The target is a bacterial antibiotic biosynthesis monooxygenase.

Target sequence: MTGRRPVLAGLALAMLGGPAFAKEIGRVEELFPTYGLIGKMKAKPGMGPALVKILTAGAGEMPGCMAYLVAHEAKDPDAIWITELWDSKESHAASLKLPSVQEAIAKGRPMIAGFELSVETVPVIDTARN

Starting binder sequence: QSMFRLMKVLQEGSSEKIARFLKESGFTKEDMADFIRITAKYDDSKEEIERIVKRLKEEWDKQ

Predicted complex (target, then binder):
Amino acid sequence: MTGRRPVLAGLALAMLGGPAFAKEIGRVEELFPTYGLIGKMKAKPGMGPALVKILTAGAGEMPGCMAYLVAHEAKDPDAIWITELWDSKESHAASLKLPSVQEAIAKGRPMIAGFELSVETVPVIDTARN
Amino acid sequence: QSMFRLMKVLQEGSSEKIARFLKESGFTKEDMADFIRITAKYDDSKEEIERIVKRLKEEWDKQ
Repeated sequence: MTGRRPVLAGLALAMLGGPAFAKEIGRVEELFPTYGLIGKMKAKPGMGPALVKILTAGAGEMPGCMAYLVAHEAKDPDAIWITELWDSKESHAASLKLPSVQEAIAKGRPMIAGFELSVETVPVIDTARN
Repeated sequence: QSMFRLMKVLQEGSSEKIARFLKESGFTKEDMADFIRITAKYDDSKEEIERIVKRLKEEWDKQ
């Protein structure tokens, strides 16, 4: 349940070469994130813990999601930080049609007071394999 | 297009912005209608949900 993703994609990185080589290892691109998001939302007062449970329950099986990190701000449990990494924008968009994701959206919406930050990112390096 | 950004658009966006976001996310018009019915069920009455769906379909057709 809390299994770490092995860095199997890391084994293929040593084989990178010209265009023909990249074509041969096309699956490596699916294992390296192509975009991410860092966001912060505020739950209504006292609802942060319940909202986090809903957000994490909806994210359990999202194809193409390489990281989905949900955290309380250390001094404010109602301030919730989310960091996401995805193998493609297409996988990300497809997740919105998953019943578990839609249910999390449905349950979470009434608990949200607002959104304070939403930044798309382009991942450059993944040091988690160290 | 994340669950986070979608929740933000649903919370803050106009009907125009919501319809555009979902269209650009690869929804069909009927997928959008079903999505709204599912995601608004704890916030709105059935009657209000159908009014929202009708307005969003109208915005969808303008785009």

Every structure described here, and every gain, loss or neutral result, is a computational estimate rather than a measurement.

## Mutant 1: D31E and A40M

Together, D31E and A40M give a predicted gain over the starting design. Both sit in the binder's third helix. E31 keeps the aspartate's salt bridge to target K97 and also lies against that lysine, while M40 rests on target R109, which alanine only grazes. Longer reach may help at either site, but the two contributions cannot be separated. Both edits are carried forward in the incumbent, the best design so far.

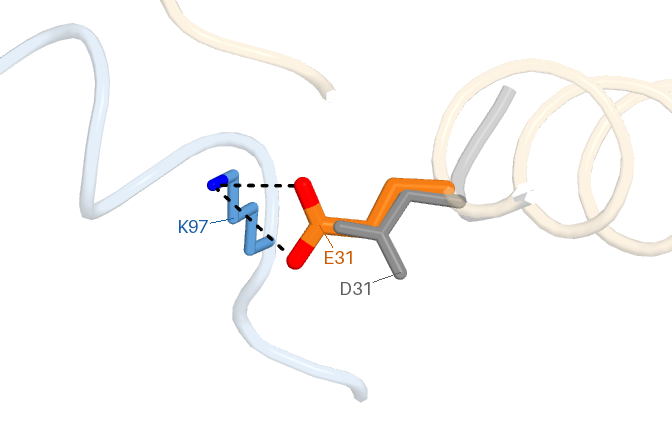
D31E beside target K97, with the old side chain in gray, the new one in orange and the target in blue. Here and below, any dashes link polar atoms that lie close in one sampled model; some don't hold up in repeat predictions, and the text doesn't count them.

## Mutant 2: F35Y

F35Y ranks lower than the incumbent and is dropped. In the binder's third helix, F35 lies against target Q102 and I105. Tyrosine keeps Q102 but trades I105 for target L96, hydrogen-bonding to its backbone, and binder T39 loses touch with Q102. Accommodating the hydroxyl may draw the ring away from a more useful nonpolar contact.

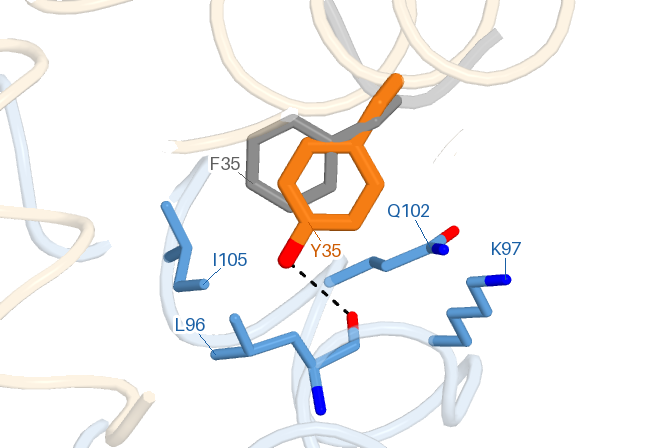
F35Y with target L96, K97, Q102 and I105.

## Mutant 3: E31L

E31L is expected to reduce affinity, so the glutamate stays. Leucine cannot form the salt bridge that binder E31 makes with target K97, and losing that charge pair is a plausible cause. The mutant cannot be placed reliably on the target, however, so its contacts are unknown.

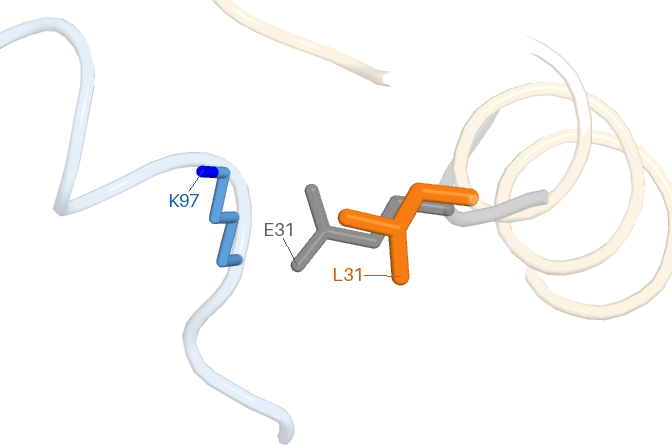
E31L next to target K97.

## Mutant 4: E12S and M40Q

Combining E12S with M40Q brings a predicted loss, and neither is kept. Binder E12, in the first helix, only brushes target F115, and serine finds no stable partner. Q40 replaces methionine's packing against target R109 with a hydrogen bond. Binder M3 also loses target V101, and binder F4 loses target L37 and L117. The new bond may not repay the lost packing, though either edit could be responsible.

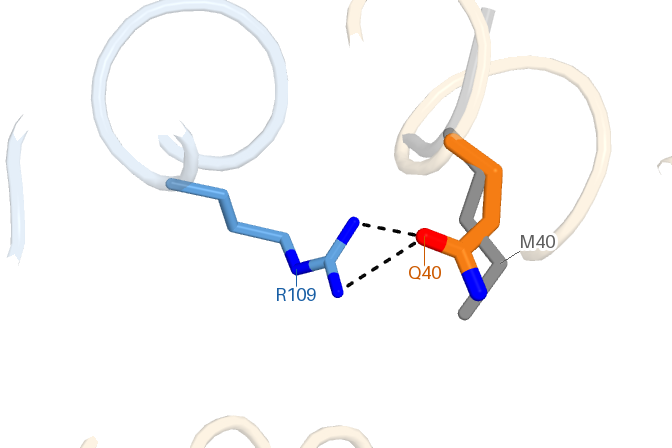
M40Q beside target R109.

## Mutant 5: D44K

D44K produces a large predicted gain and joins the incumbent. The aspartate, in the loop after the binder's third helix, has no lasting target contact, while lysine sits near target R109, where like charges would normally repel. Elsewhere, binder Q1 gains a backbone hydrogen bond to target Y35, binder K8 meets target S118, and binder M7 loses target G108. The local contacts do not explain the gain. Relief of repulsion within this acidic stretch of the binder is one untested possibility.

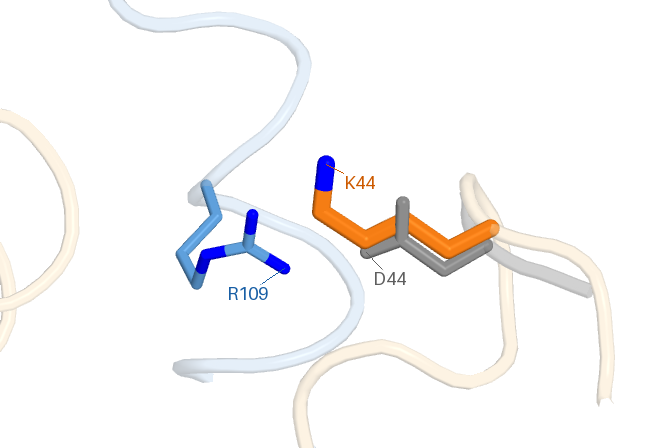
D44K and target R109.

## Mutant 6: D43Y

With D43Y, the design is expected to be a much weaker binder, and the incumbent stands. Binder loop residue D43 forms a salt bridge with target R109 and leans on target P110. Tyrosine removes the charge and adds a bulky ring, either of which could disrupt this arrangement. No dependable model of the complex emerges to show which.

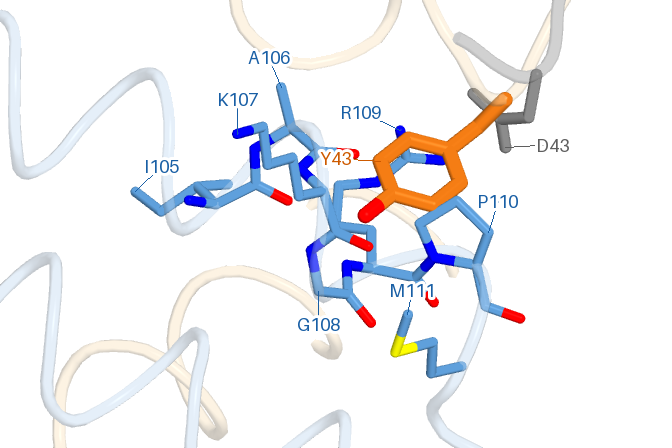
D43Y laid onto the earlier design's pose, with target residues I105 through M111.

## Mutant 7: S2G

S2G ranks about level with the incumbent and is not adopted. At the binder's N-terminus, S2 touches target H92 and hydrogen-bonds to it through the backbone. Glycine gives up the packing but keeps the bond, which suggests that the serine side chain adds little here.

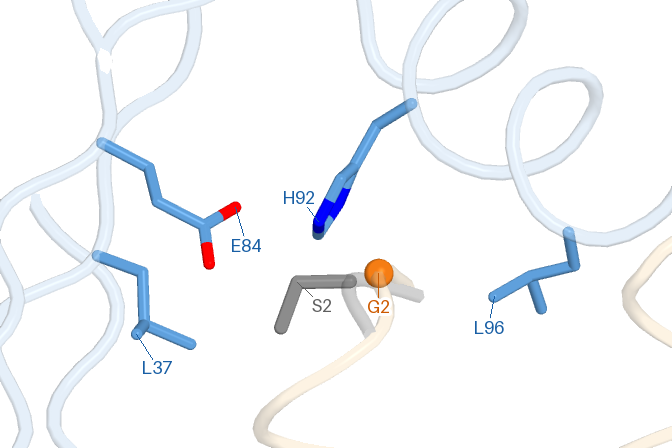
S2G among target L37, E84, H92 and L96.

## Mutant 8: L10R and F35E

The pair L10R and F35E ranks far lower and is discarded. In the incumbent, L10 of the first helix lies along target R109, and F35 covers target Q102 and I105. The mutant's binding geometry is uncertain. Arginine would bring a positive charge toward R109, and glutamate would put a negative one against nonpolar I105, so either or both could do the damage.

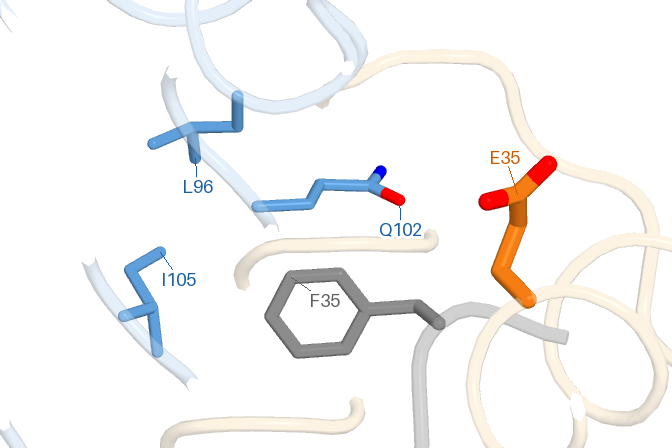
F35E superimposed on the earlier design's pose, with target L96, Q102 and I105.

## Mutant 9: F35W

A large predicted loss follows F35W, so phenylalanine remains. Tryptophan retains target Q102 and I105 and adds a hydrogen bond to the backbone of target L96. However, packing is lost between binder L10 and target R109, and between binder E31 and target K97. Tyrosine and tryptophan both make that backbone bond and both fare worse, suggesting a space that fits phenylalanine and little more.

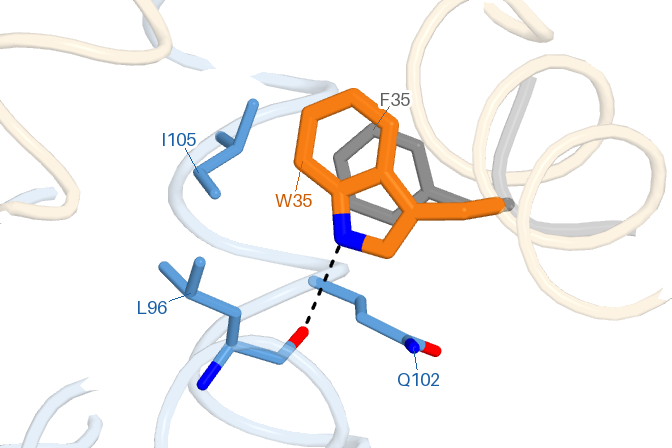
F35W with target L96, Q102 and I105.

## Mutant 10: M7L

M7L is expected to enhance affinity and is carried forward. From the binder's first helix, leucine touches the same hydrophobic target residues as methionine: I105, I112 and F115. Binder Q1 loses its bond to target Y35, and binder R5 its contact with target E120, so the contacts offer no clear reason for the gain. The less flexible leucine may fill the site at a lower entropic cost.

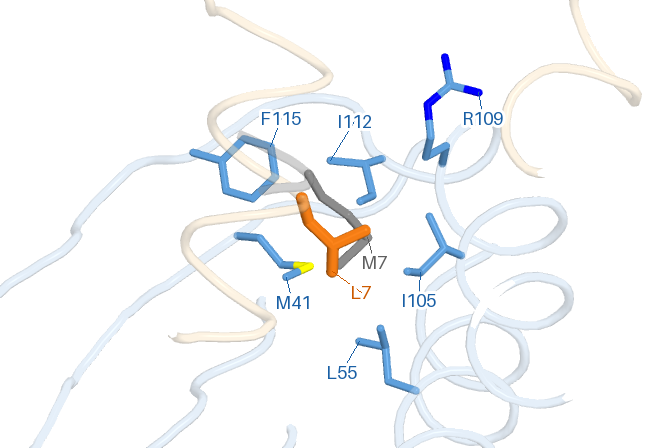
M7L among target M41, L55, I105, R109, I112 and F115.

## Mutant 11: F4I

F4I is expected to make a weaker binder and is set aside. Binder F4 reaches from the first helix across the target's strands, touching L37, G39, K40, M41, I82, F115 and S118, while its backbone hydrogen-bonds to target E84. Isoleucine retains only G39, M41 and F115. Binder R5 and K8 also lose target L37 and S118, respectively. A shorter, branched side chain apparently cannot cover this broad surface as the ring does.

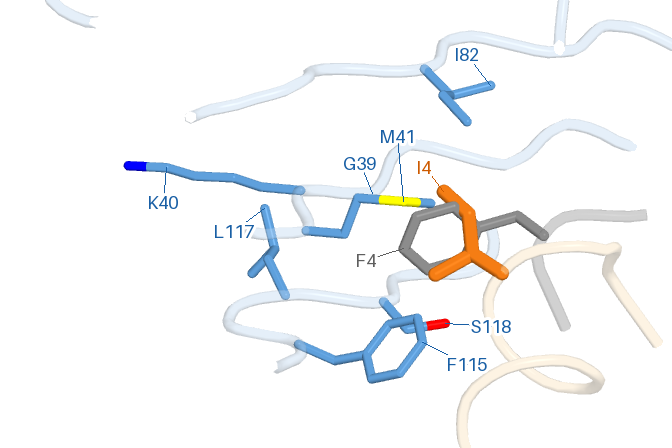
F4I against target G39, K40, M41, I82, F115, L117 and S118.

## Mutant 12: S2G and Y42L

S2G with Y42L ranks lower, leaving the incumbent unchanged. Binder S2 now hydrogen-bonds to target E84, whereas glycine only skims target H92 and L96. Binder loop residue Y42 lies over target E103, A106 and K107 and hydrogen-bonds to E103; leucine keeps only A106 and K107. Since S2G alone is neutral in mutant 7, Y42L is the likelier cause, although serine has a different partner in that comparison.

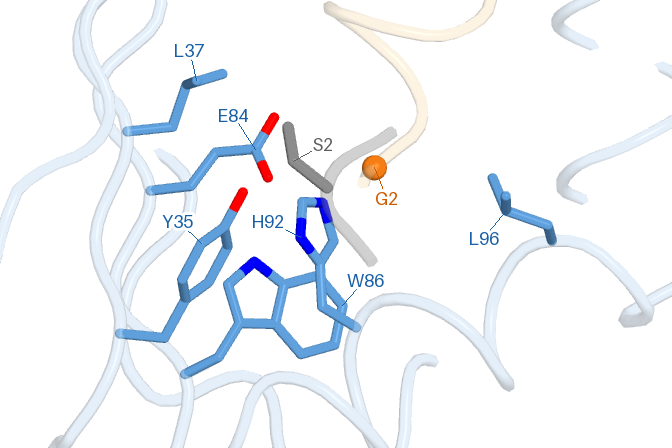
S2G with target Y35, L37, E84, W86, H92 and L96.

## Mutant 13: F4T and Y42D

F4T and Y42D together are expected to reduce affinity sharply, and both are rejected. Of the broad patch under binder F4, threonine reaches only target F115. Binder D42 loses the tyrosine's hold on target E103, which it may repel, and scarcely meets target A106 and K107. Both ends of the interface lose an aromatic ring, and the share of each in the result is unresolved.

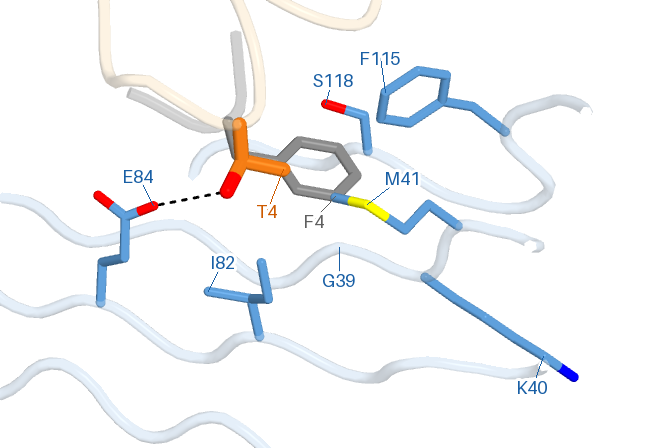
F4T facing target G39, K40, M41, I82, E84, F115 and S118.

## Mutant 14: R5E and L6A

R5E plus L6A yields a predicted gain, and both enter the incumbent. These first-helix positions keep their partners, with E5 against target L37 and A6 against target L96. Nearby, binder S2 gains a hydrogen bond to target H92 and binder M3 gains target L55 and V101, while the more distant binder E31 loses its packing against target K97. The smaller residue or the reversed charge may let the helix settle more snugly, but neither is tested alone.

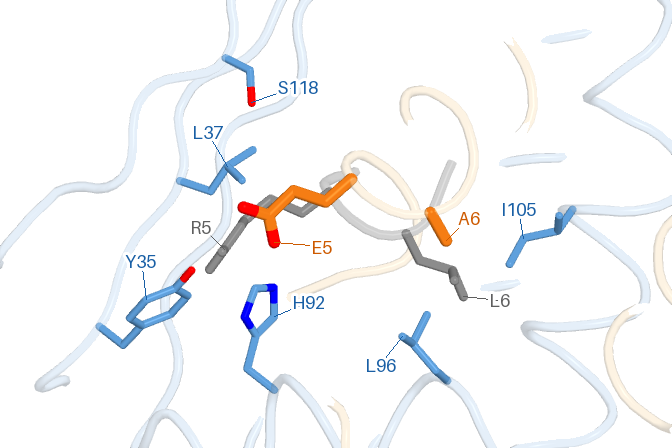
R5E and L6A with target Y35, L37, H92, L96, I105 and S118.

## Mutant 15: E12D

E12D leaves predicted affinity essentially unchanged and is not retained. Either acid makes only glancing contact with target F115. Binder Q11 gains a hydrogen bond to the backbone of target A113 without evident benefit. Binder position 12 appears peripheral to the interface.

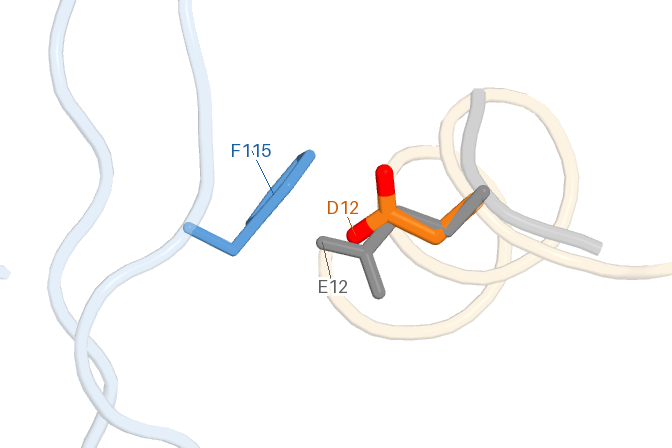
E12D near target F115.

## Mutant 16: L10W and T39Y

The mutant carrying L10W and T39Y is expected to be a far weaker binder and goes no further. Binder W10 hardly reaches target R109, on which leucine rests. Binder Y39 touches target I105 and R109 but loses threonine's contact with target Q102 and its backbone hydrogen bond to R109. Binder M40 also leaves R109, and binder Q11 loses its bond to the backbone of target I112. One or both rings may crowd the area around the arginine.

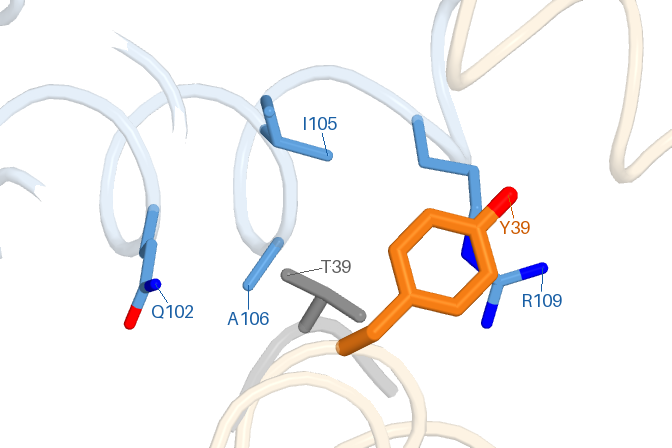
T39Y with target Q102, I105, A106 and R109.

## Mutant 17: F27W and D43Q

A predicted loss accompanies F27W and D43Q, so neither loop edit is kept. Binder W27 touches target L96 and K97 as phenylalanine does, but neighboring G26 loses its backbone hydrogen bond to K97. Binder Q43 stays on target P110 and exchanges the salt bridge to target R109 for a hydrogen bond, while binder M40 loses contact with R109. Added bulk, the missing charge or both could account for the result.

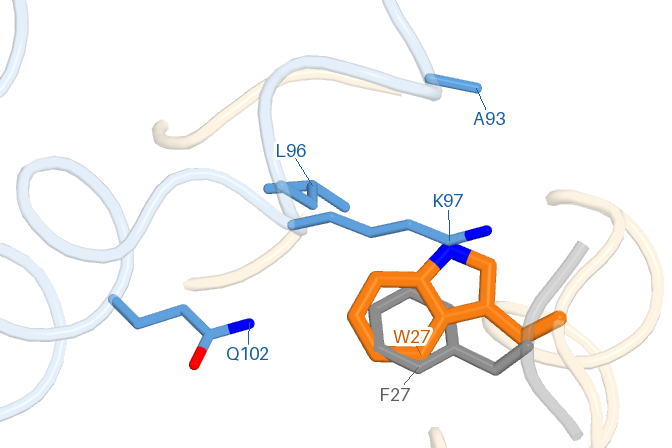
F27W beside target A93, L96, K97 and Q102.

## Mutant 18: M3W and K8F

M3W combined with K8F ranks lower, and the incumbent holds. In the binder's first helix, W3 keeps methionine's contacts with target L55, Y68, V101 and I105 and adds A104. Binder F8 keeps target F115 but loses S118. That loss or a tight fit around tryptophan may matter, but the contacts do not settle the cause.

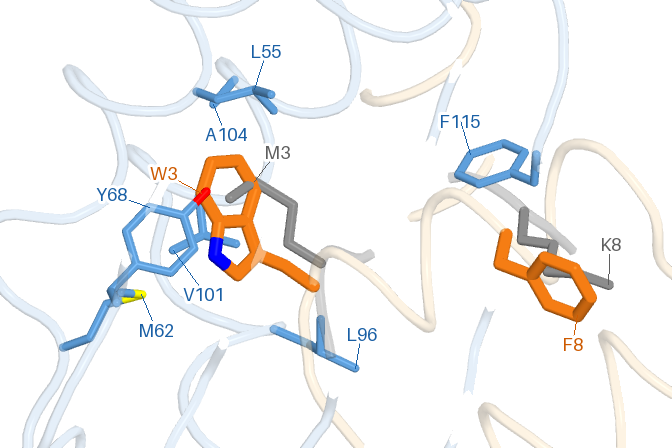
M3W and K8F with target L55, M62, Y68, L96, V101, A104 and F115.

## The resulting design

The best design overall is mutant 14, which carries R5E, L6A, M7L, D31E, A40M and D44K. It ranks far higher than the start, and its interface is predicted with confidence.

Final binder sequence: QSMFEALKVLQEGSSEKIARFLKESGFTKEEMADFIRITMKYDKSKEEIERIVKRLKEEWDKQ

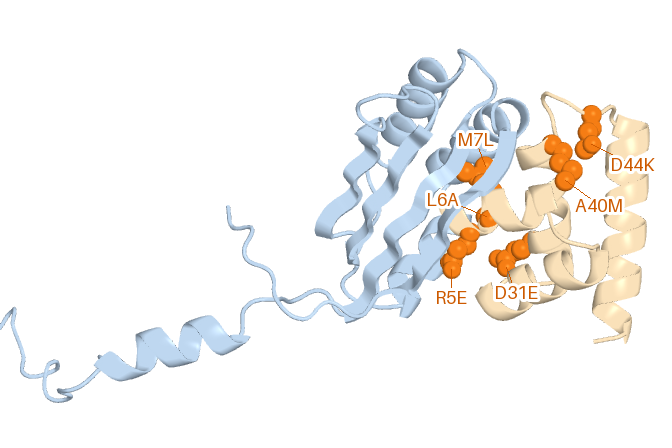
The whole final complex, with the target in pale blue, the binder in pale orange and side chains that differ from the start as orange spheres.

## What this target wants from a binder

The predictions favor a hydrophobic face on the binder's first helix: phenylalanine at position 4 across the target's strands, leucine at 7 against target I105, I112 and F115, and methionine at 3 against target L55, Y68 and V101. E5 and A6 are favored as a pair. On the third helix, position 35 favors phenylalanine over larger rings against target Q102 and I105.

Around this core, the predictions favor acids at binder positions 31 and 43 to pair with target K97 and R109, and tyrosine at 42 to bond with target E103. Binder L10, T39 and M40 also surround R109, though these positions are tested only in paired edits. Lysine is strongly favored over aspartate at binder position 44, for reasons the contacts leave open, while positions 2 and 12 each tolerate a small edit.

The predictions argue against shrinking the binder's rings at 4 and 42, removing its acids at 31 and 43, or introducing charges at 10 and 35 together. They also disfavor added bulk at the interface: every mutant that introduces tryptophan or tyrosine ranks lower, even when it gains a contact or a hydrogen bond.